The target was methylated-DNA--[protein]-cysteine S-methyltransferase from Amphibacillus.

Target sequence: MSQTMIHYTTINIQDYQLTLYKTKHGLTLIETDIDRANHFADNWFKKRFNHFQLIQNDQLFVAETEQLVKYFAGELKTFDFAIDQKGTDFQKNVWRYLQDIPYGETLSYSELAQRMNRPTATRAVSRAIGQNPLLIVVPCHRVIGKNNKLTGFRSGLALKQALLNIEKSDHEKS

Starting minibinder sequence: MSPEERFVDEIIELAEEAASLSDDEEAEERLRGVVVAYFTQGGPREVQRRVARRAARDPKVKELLKRFGFYGVFVKLLLAD

Backbone model:
């Protein structure tokens, strides 16, 4: 049985340390230092791959690193590198609808569920949003609670607020 | 030599070499490599900011970053505050 090769790198942007993981098909997990303190990646990969090996390879992430750096600087609005989303069909569907939320815009959880034609599934949609493996790149931060209050974000509300601030400031400049 | 001094020297060397390069694509690719190394190996934010401030004071480094569209990144992420 062949072993799946998972490459990773760790980058430091501002106050955030991000570990990026990719398969041969593309970026598959972004792990913050909060996630890493909780062994999130080990558990995540074990649930999805029978046999795998984690190999550090900074050189494989030049495109992803450049785009994330430019995003944090407010100079990039969309990512164009390949991603490899692992999840259930329902999760992937939710994450697909997240990617349709334009840069600088936000929705409520119920509004996203309505767009999916699943208005009675808001709790399940909210859970799938919280399980997004590709923070920042798949924009779960663009879904917020009532009255623009921040709720739920896998890696803490400080990062979620920072991402929203980046997108709001750039929006005002246009 | 500290990692900070090493990064400054590497960027200055790149800026001097780029003045002699005839292929903008080659110079841009090498700059991407330095930028990527900076964010993977540059350490915590305060170290990165100190290194960036020193590097950006060199006129050749400043022109290199502007020429290839990285100066805005440095200003917003590393030089501000």
């Amino acid at each position: 049985m062949s072993q799946t090769m998972i490459h990773y790198t760790t980058i430091n942007i501002q106050d955030y340390q991000l570990t990026l993981y990719k398969t041969k098909h593309g970026l598959t997990l972004i792990e913050t230092d909060i996630d890493r303190a909780n062994h999130f990646a080990d558990n995540w990969f074990k649930k999805r791959f029978n046999h795998f090996q984690l190999i550090q390879n900074d050189q494989l992430f030049v495109a992803e690193t450049e785009q994330l750096v430019k995003y944090f600087a407010g100079e990039l609005k969309t990512f164009d590198f390949a991603i490899d989303q692992k999840g259930t069909d329902f999760q992937k569907n939710v994450w697909r609808y997240l990617q349709d939320i334009p840069y600088g815009e936000t929705l409520s959880y119920s509004e996203l569920a309505q767009r999916m034609n699943r208005p009675t599934a808001t709790r399940a949609v909210s859970r799938a949003i919280g399980q997004n493996p590709l923070l920042i790149v798949v924009p779960c931060h663009r879904v917020i609670g009532k009255n623009n209050k921040l709720t739920g974000f896998r890696s803490g509300l400080a990062l979620k607020q920072a991402l929203l601030n980046i997108e709001k400031s750039d929006h005002e400049k246009s | 030599m500290s990692p900070e001094e090493r990064f400054v020297d590497e960027i200055i060397e790149l800026a001097e070499e780029a003045a002699s390069l005839s292929d903008d694509e080659e110079a841009e690719e090498r700059l991407r490599g330095v930028v990527v190394a900076y964010f993977t190996q540059g350490g915590p934010r305060e170290v990165q900011r100190r290194v960036a401030r020193r590097a950006a004071r060199d006129p050749k480094v400043k022109e290199l970053l502007k020429r290839f569209g990285f100066y805005g990144v440095f200003v917003k992420l590393l030089l501000a505050d």

All structures and binding effects described here were predicted by computation, and none was measured experimentally.

The first design carried R32->Y + V73->N. In the starting binder, R32 on helix 2 lay against target V62 and formed a salt bridge with target E66, while V73 on helix 5 met target V69, K70 and A73. The pair was expected to hurt binding severely, and no reliable bound arrangement emerged. Losing the charge pair, making a nonpolar contact polar, or both could have been responsible.

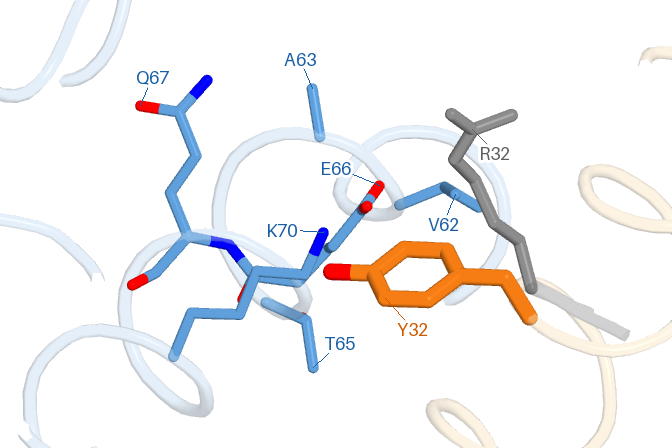
R32->Y near target V62, T65, E66 and K70, with the old side chain in gray, the new one in orange and target residues in blue. Only one of the repeated predictions is pictured each time, with dashes for its possible hydrogen bonds; the description keeps to bonds found in a majority of the models.

K76->P + L77->E altered helix 5, where K76 touched target A73 and L77 rested on target Q14, V69, F72 and A73. Predicted binding was essentially unchanged, so the starting binder remained the current lead. Neither new residue held a contact. Binder R45 left target Q14, and binder Q48 lost its hydrogen bond to target N12. Meanwhile, binder F68 gained a backbone hydrogen bond to target K70, and binder E28 approached the like-charged target E66. The contacts at positions 76 and 77 thus appeared dispensable.

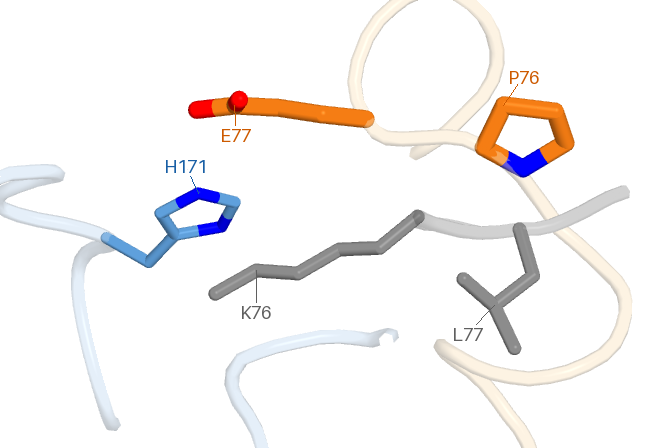
K76->P + L77->E, shown with target H171.

In A15->L + V75->E, neither original residue, on helices 1 and 5 respectively, had a stable contact with the target. These mutations were expected to help, and the design became the current lead. The new side chains also stayed clear of the target, while binder V73 lost contact with target A73, and binder L77 with target Q14 and F72. The contacts did not explain the gain.

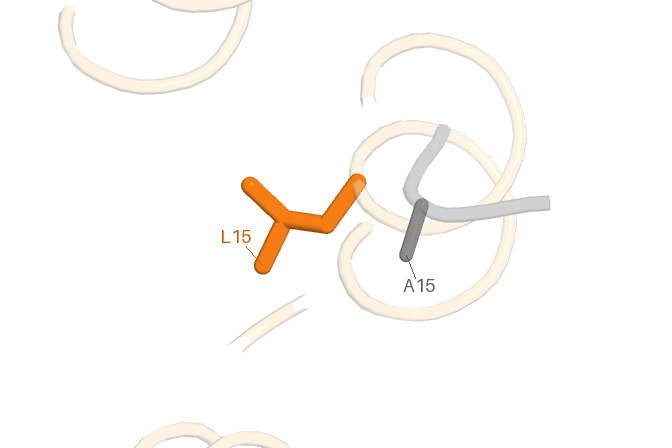
A15->L, with no target residue near enough to draw.

R30->M + V35->I changed two helix 2 residues that likewise lacked lasting target contacts. This design was expected to hurt greatly and was set aside. The binder could not be placed with confidence, which suggested an indirect effect, perhaps on the packing of its own helices.

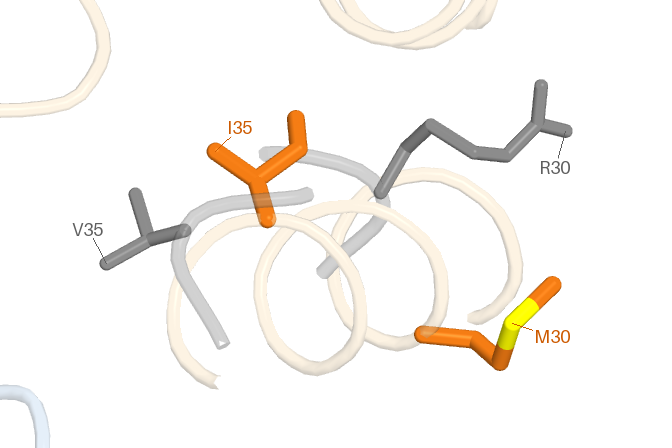
R30->M + V35->I, with no target residue within drawing range.

The next design combined E13->A + A37->I + Q48->R. Binder E13 had no regular target partner, A37 grazed target Q59, and Q48 on helix 3 hydrogen-bonded to the backbone of target N12. Together the mutations were expected to hurt badly, and they were dropped. No dependable complex was predicted. Disruption of the glutamine's hydrogen bond was one possible cause.

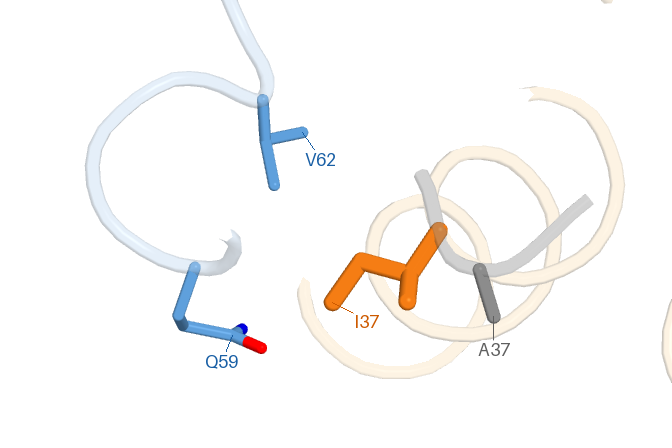
A37->I beside target Q59 and V62.

V36->F + R45->N replaced a helix 2 valine nestled among target D58, Q59, V62 and T65, and a helix 3 arginine paired with target D15. The change was expected to hurt substantially, leaving the current lead in place. No trustworthy binding mode was found. Phenylalanine may have been too large for the valine's niche, and neutral asparagine could not have kept the salt bridge.

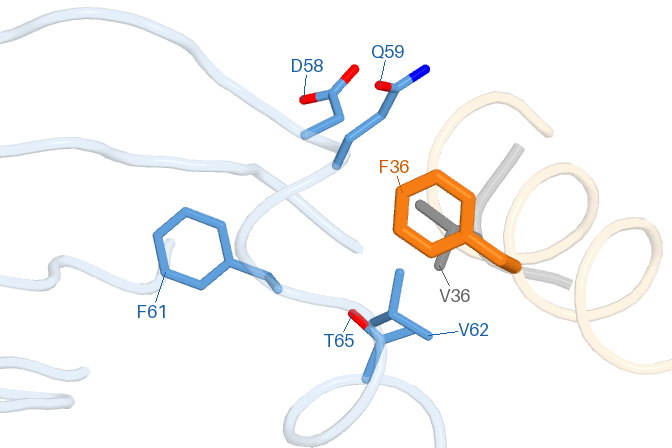
V36->F among target D58, Q59, F61, V62 and T65.

A37->I + Q48->R revisited the light touch on target Q59 and the hydrogen bond to target N12, this time leaving binder E13 intact. The pair was expected to hurt heavily and was rejected. Again the binder's position was uncertain. E13->A was therefore not needed for the predicted damage, although the other two mutations could not be told apart.

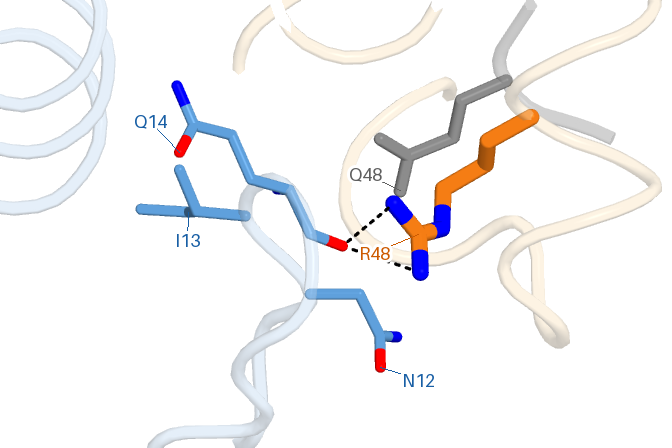
Q48->R next to target N12, I13 and Q14.

Both sites in V35->I + Q41->K lay on helix 2, where V35 had no persistent target contact and Q41 only brushed target D58. Expected to help, this design took over as the current lead. Neither new residue engaged the target steadily, though binder R45 now packed against target D15. A lysine near the acidic target D58 may have offered electrostatic attraction. The tolerance of V35->I here also cast suspicion on R30->M in the earlier pairing.

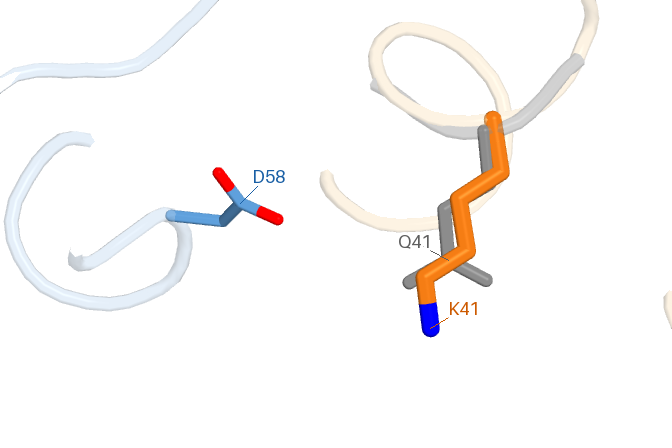
Q41->K near target D58.

V36->H + G69->Y changed the valine resting on target D58, Q59 and V62, together with a loop glycine that lightly touched target K70. The mutations were expected to hurt severely and were not kept. No convincing complex remained to inspect. Histidine, like phenylalanine, may have fitted poorly at position 36, and tyrosine may have strained a loop that relied on glycine's flexibility.

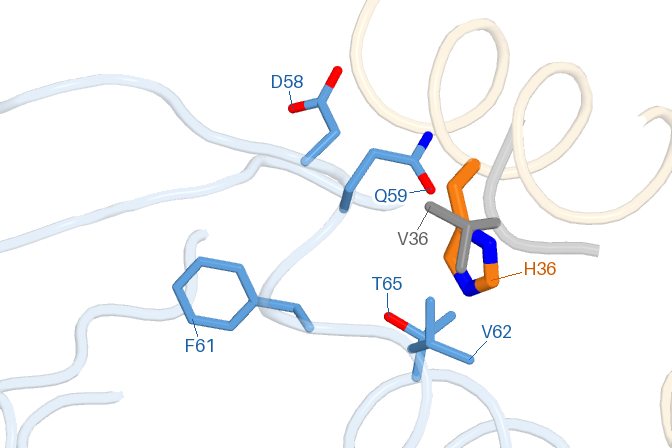
V36->H among target D58, Q59, F61, V62 and T65.

In A37->I + R49->K, the alanine at the edge of target Q59 was mutated alongside a helix 3 arginine with no stable target partner. This combination was expected to help and became the current lead. Binder I37 still only grazed target Q59, K49 made no steady contact, and R45 lost its packing against target D15, so the contacts offered no clear explanation. Since isoleucine was acceptable here, Q48->R became the likelier cause of the earlier losses, although the surrounding sequence had also changed.

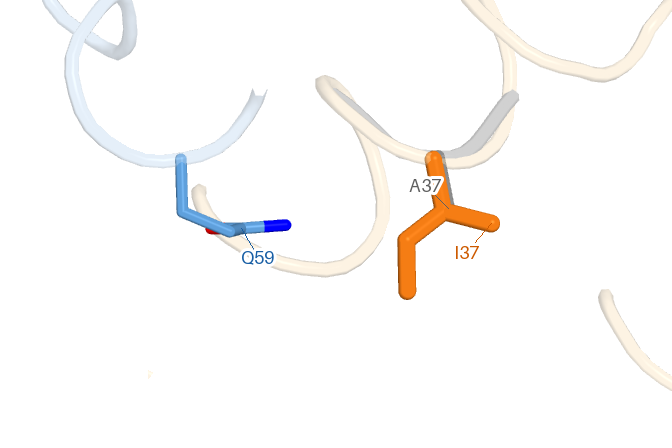
A37->I beside target Q59.

I37->L + G69->A followed. In the current lead, I37 skimmed target Q59, and the backbone of G69 hydrogen-bonded to target K70. Though chemically modest, the mutations were expected to hurt greatly and were discarded. The binder had no well-defined position on the target. Both designs that replaced G69 had now fared badly, consistent with a loop needing backbone angles most accessible to glycine, but neither had tested it alone.

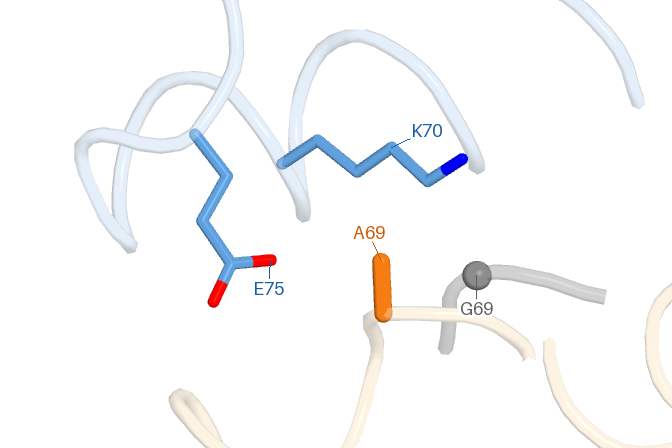
G69->A near target K70 and E75.

L21->I + Y38->L + G72->A involved a loop leucine and a helix 2 tyrosine, both without steady target contacts, and a helix 5 glycine just reaching target E75. The three together were expected to help, making this the current lead. Binder A72 now packed against target E75, the backbone of binder F68 hydrogen-bonded to target K70, and binder E28 sat close to the like-charged target E66. Alanine plausibly added contact surface and steadied the helix, but its share of the gain was not isolated.

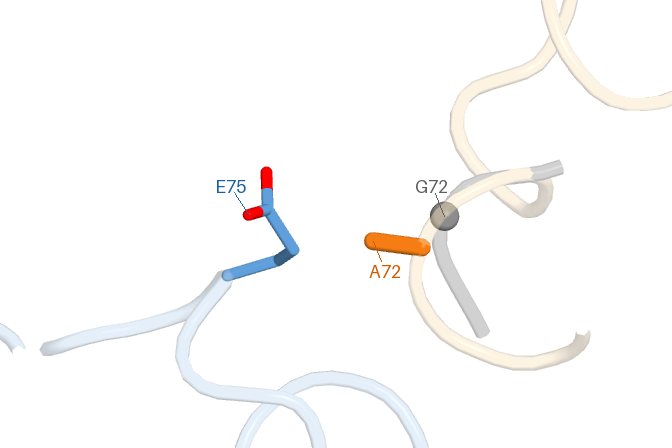
G72->A beside target E75.

G43->Y + K76->L replaced a loop glycine in marginal contact with target N12 and the lysine lying against target A73. The design was expected neither to help nor to hurt appreciably, and the current lead stood. Binder L76 spread across target I13, Q14, F72 and A73, whereas Y43 found no lasting partner. A salt bridge between binder K41 and target D58, present by then in the current lead, was lost, which may have offset the wider nonpolar contact.

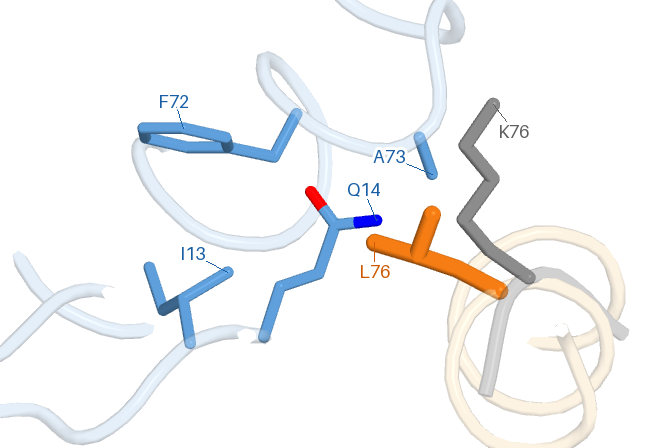
K76->L with target I13, Q14, F72 and A73.

V36->A + G43->R shortened the valine that touched target D58, Q59, V62 and T65, and again replaced the glycine bordering target N12. This pair was expected to hurt considerably and was not adopted. Binder A36 reached only target V62, and R43 hardly met target N12. Binder K41 traded its salt bridge with target D58 for packing on target T10 and backbone hydrogen bonds to target T10 and N12. Binder R32 lost its packing on target V62, and binder F39 lost a hydrogen bond to target N12. Alanine probably underfilled the site and let helix 2 shift, though the arginine may have contributed.

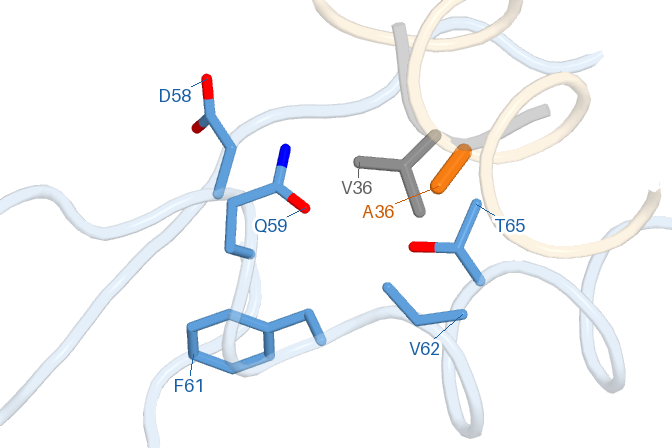
V36->A among target D58, Q59, F61, V62 and T65.

V73->H + K76->Q returned to helix 5, where V73 lay on target V69, K70 and A73, and K76 on target A73. The mutations were expected to hurt, so the current lead was retained. Binder H73 kept only target V69, while Q76 still packed on target A73 and added a hydrogen bond to its backbone. Binder R45 lost contact with target Q14. As with asparagine earlier, a more polar residue seemed a poor substitute for the compact valine at position 73.

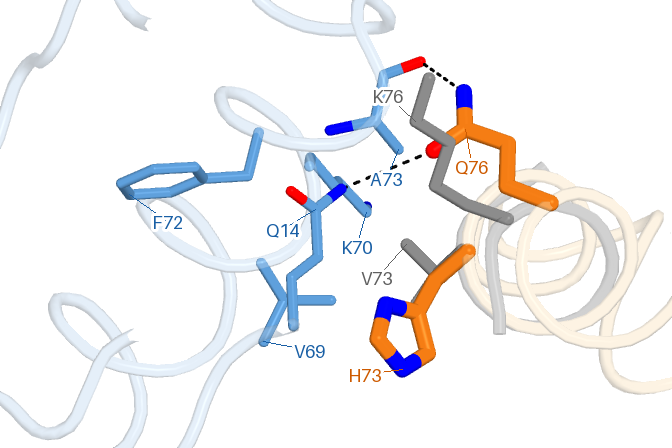
V73->H + K76->Q with target Q14, V69, K70, F72 and A73.

The best design overall was the one that added L21->I + Y38->L + G72->A to the previously retained A15->L + V75->E, V35->I + Q41->K and A37->I + R49->K. Relative to the starting binder, these mutations were expected to help greatly, and the interface was predicted with confidence.

Final binder sequence: MSPEERFVDEIIELLEEAASISDDEEAEERLRGVIVILFTKGGPREVQKRVARRAARDPKVKELLKRFGFYAVFEKLLLAD

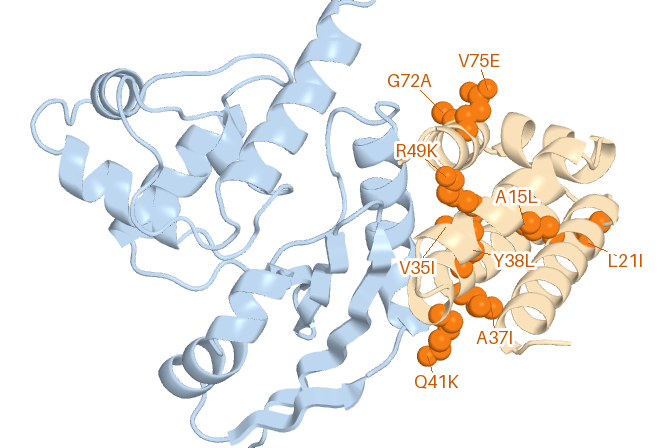
The whole final complex, with the target in pale blue, the binder in pale orange and side chains that differ from the start as orange spheres.

The predictions favored a binder that laid helices 2 and 5 along the target's helical surface from D58 to A73, with compact nonpolar side chains at binder positions 36 and 73, supported by binder F39, T40 and F70. Around these, binder R32, K41 and R45 supplied positive charges for target E66, D58 and D15, respectively, while binder Q48 and the backbone of F39 hydrogen-bonded to target N12. Alanine suited binder position 72, position 76 tolerated varied side chains, and several retained mutations had no direct role at the interface.

The predictions disfavored designs with a ring or a smaller side chain at binder position 36, a polar residue at 73, or a replacement for binder G69, Q48, R30, R32 or R45. Because every design carried more than one mutation, each of these single-position preferences remained an inference.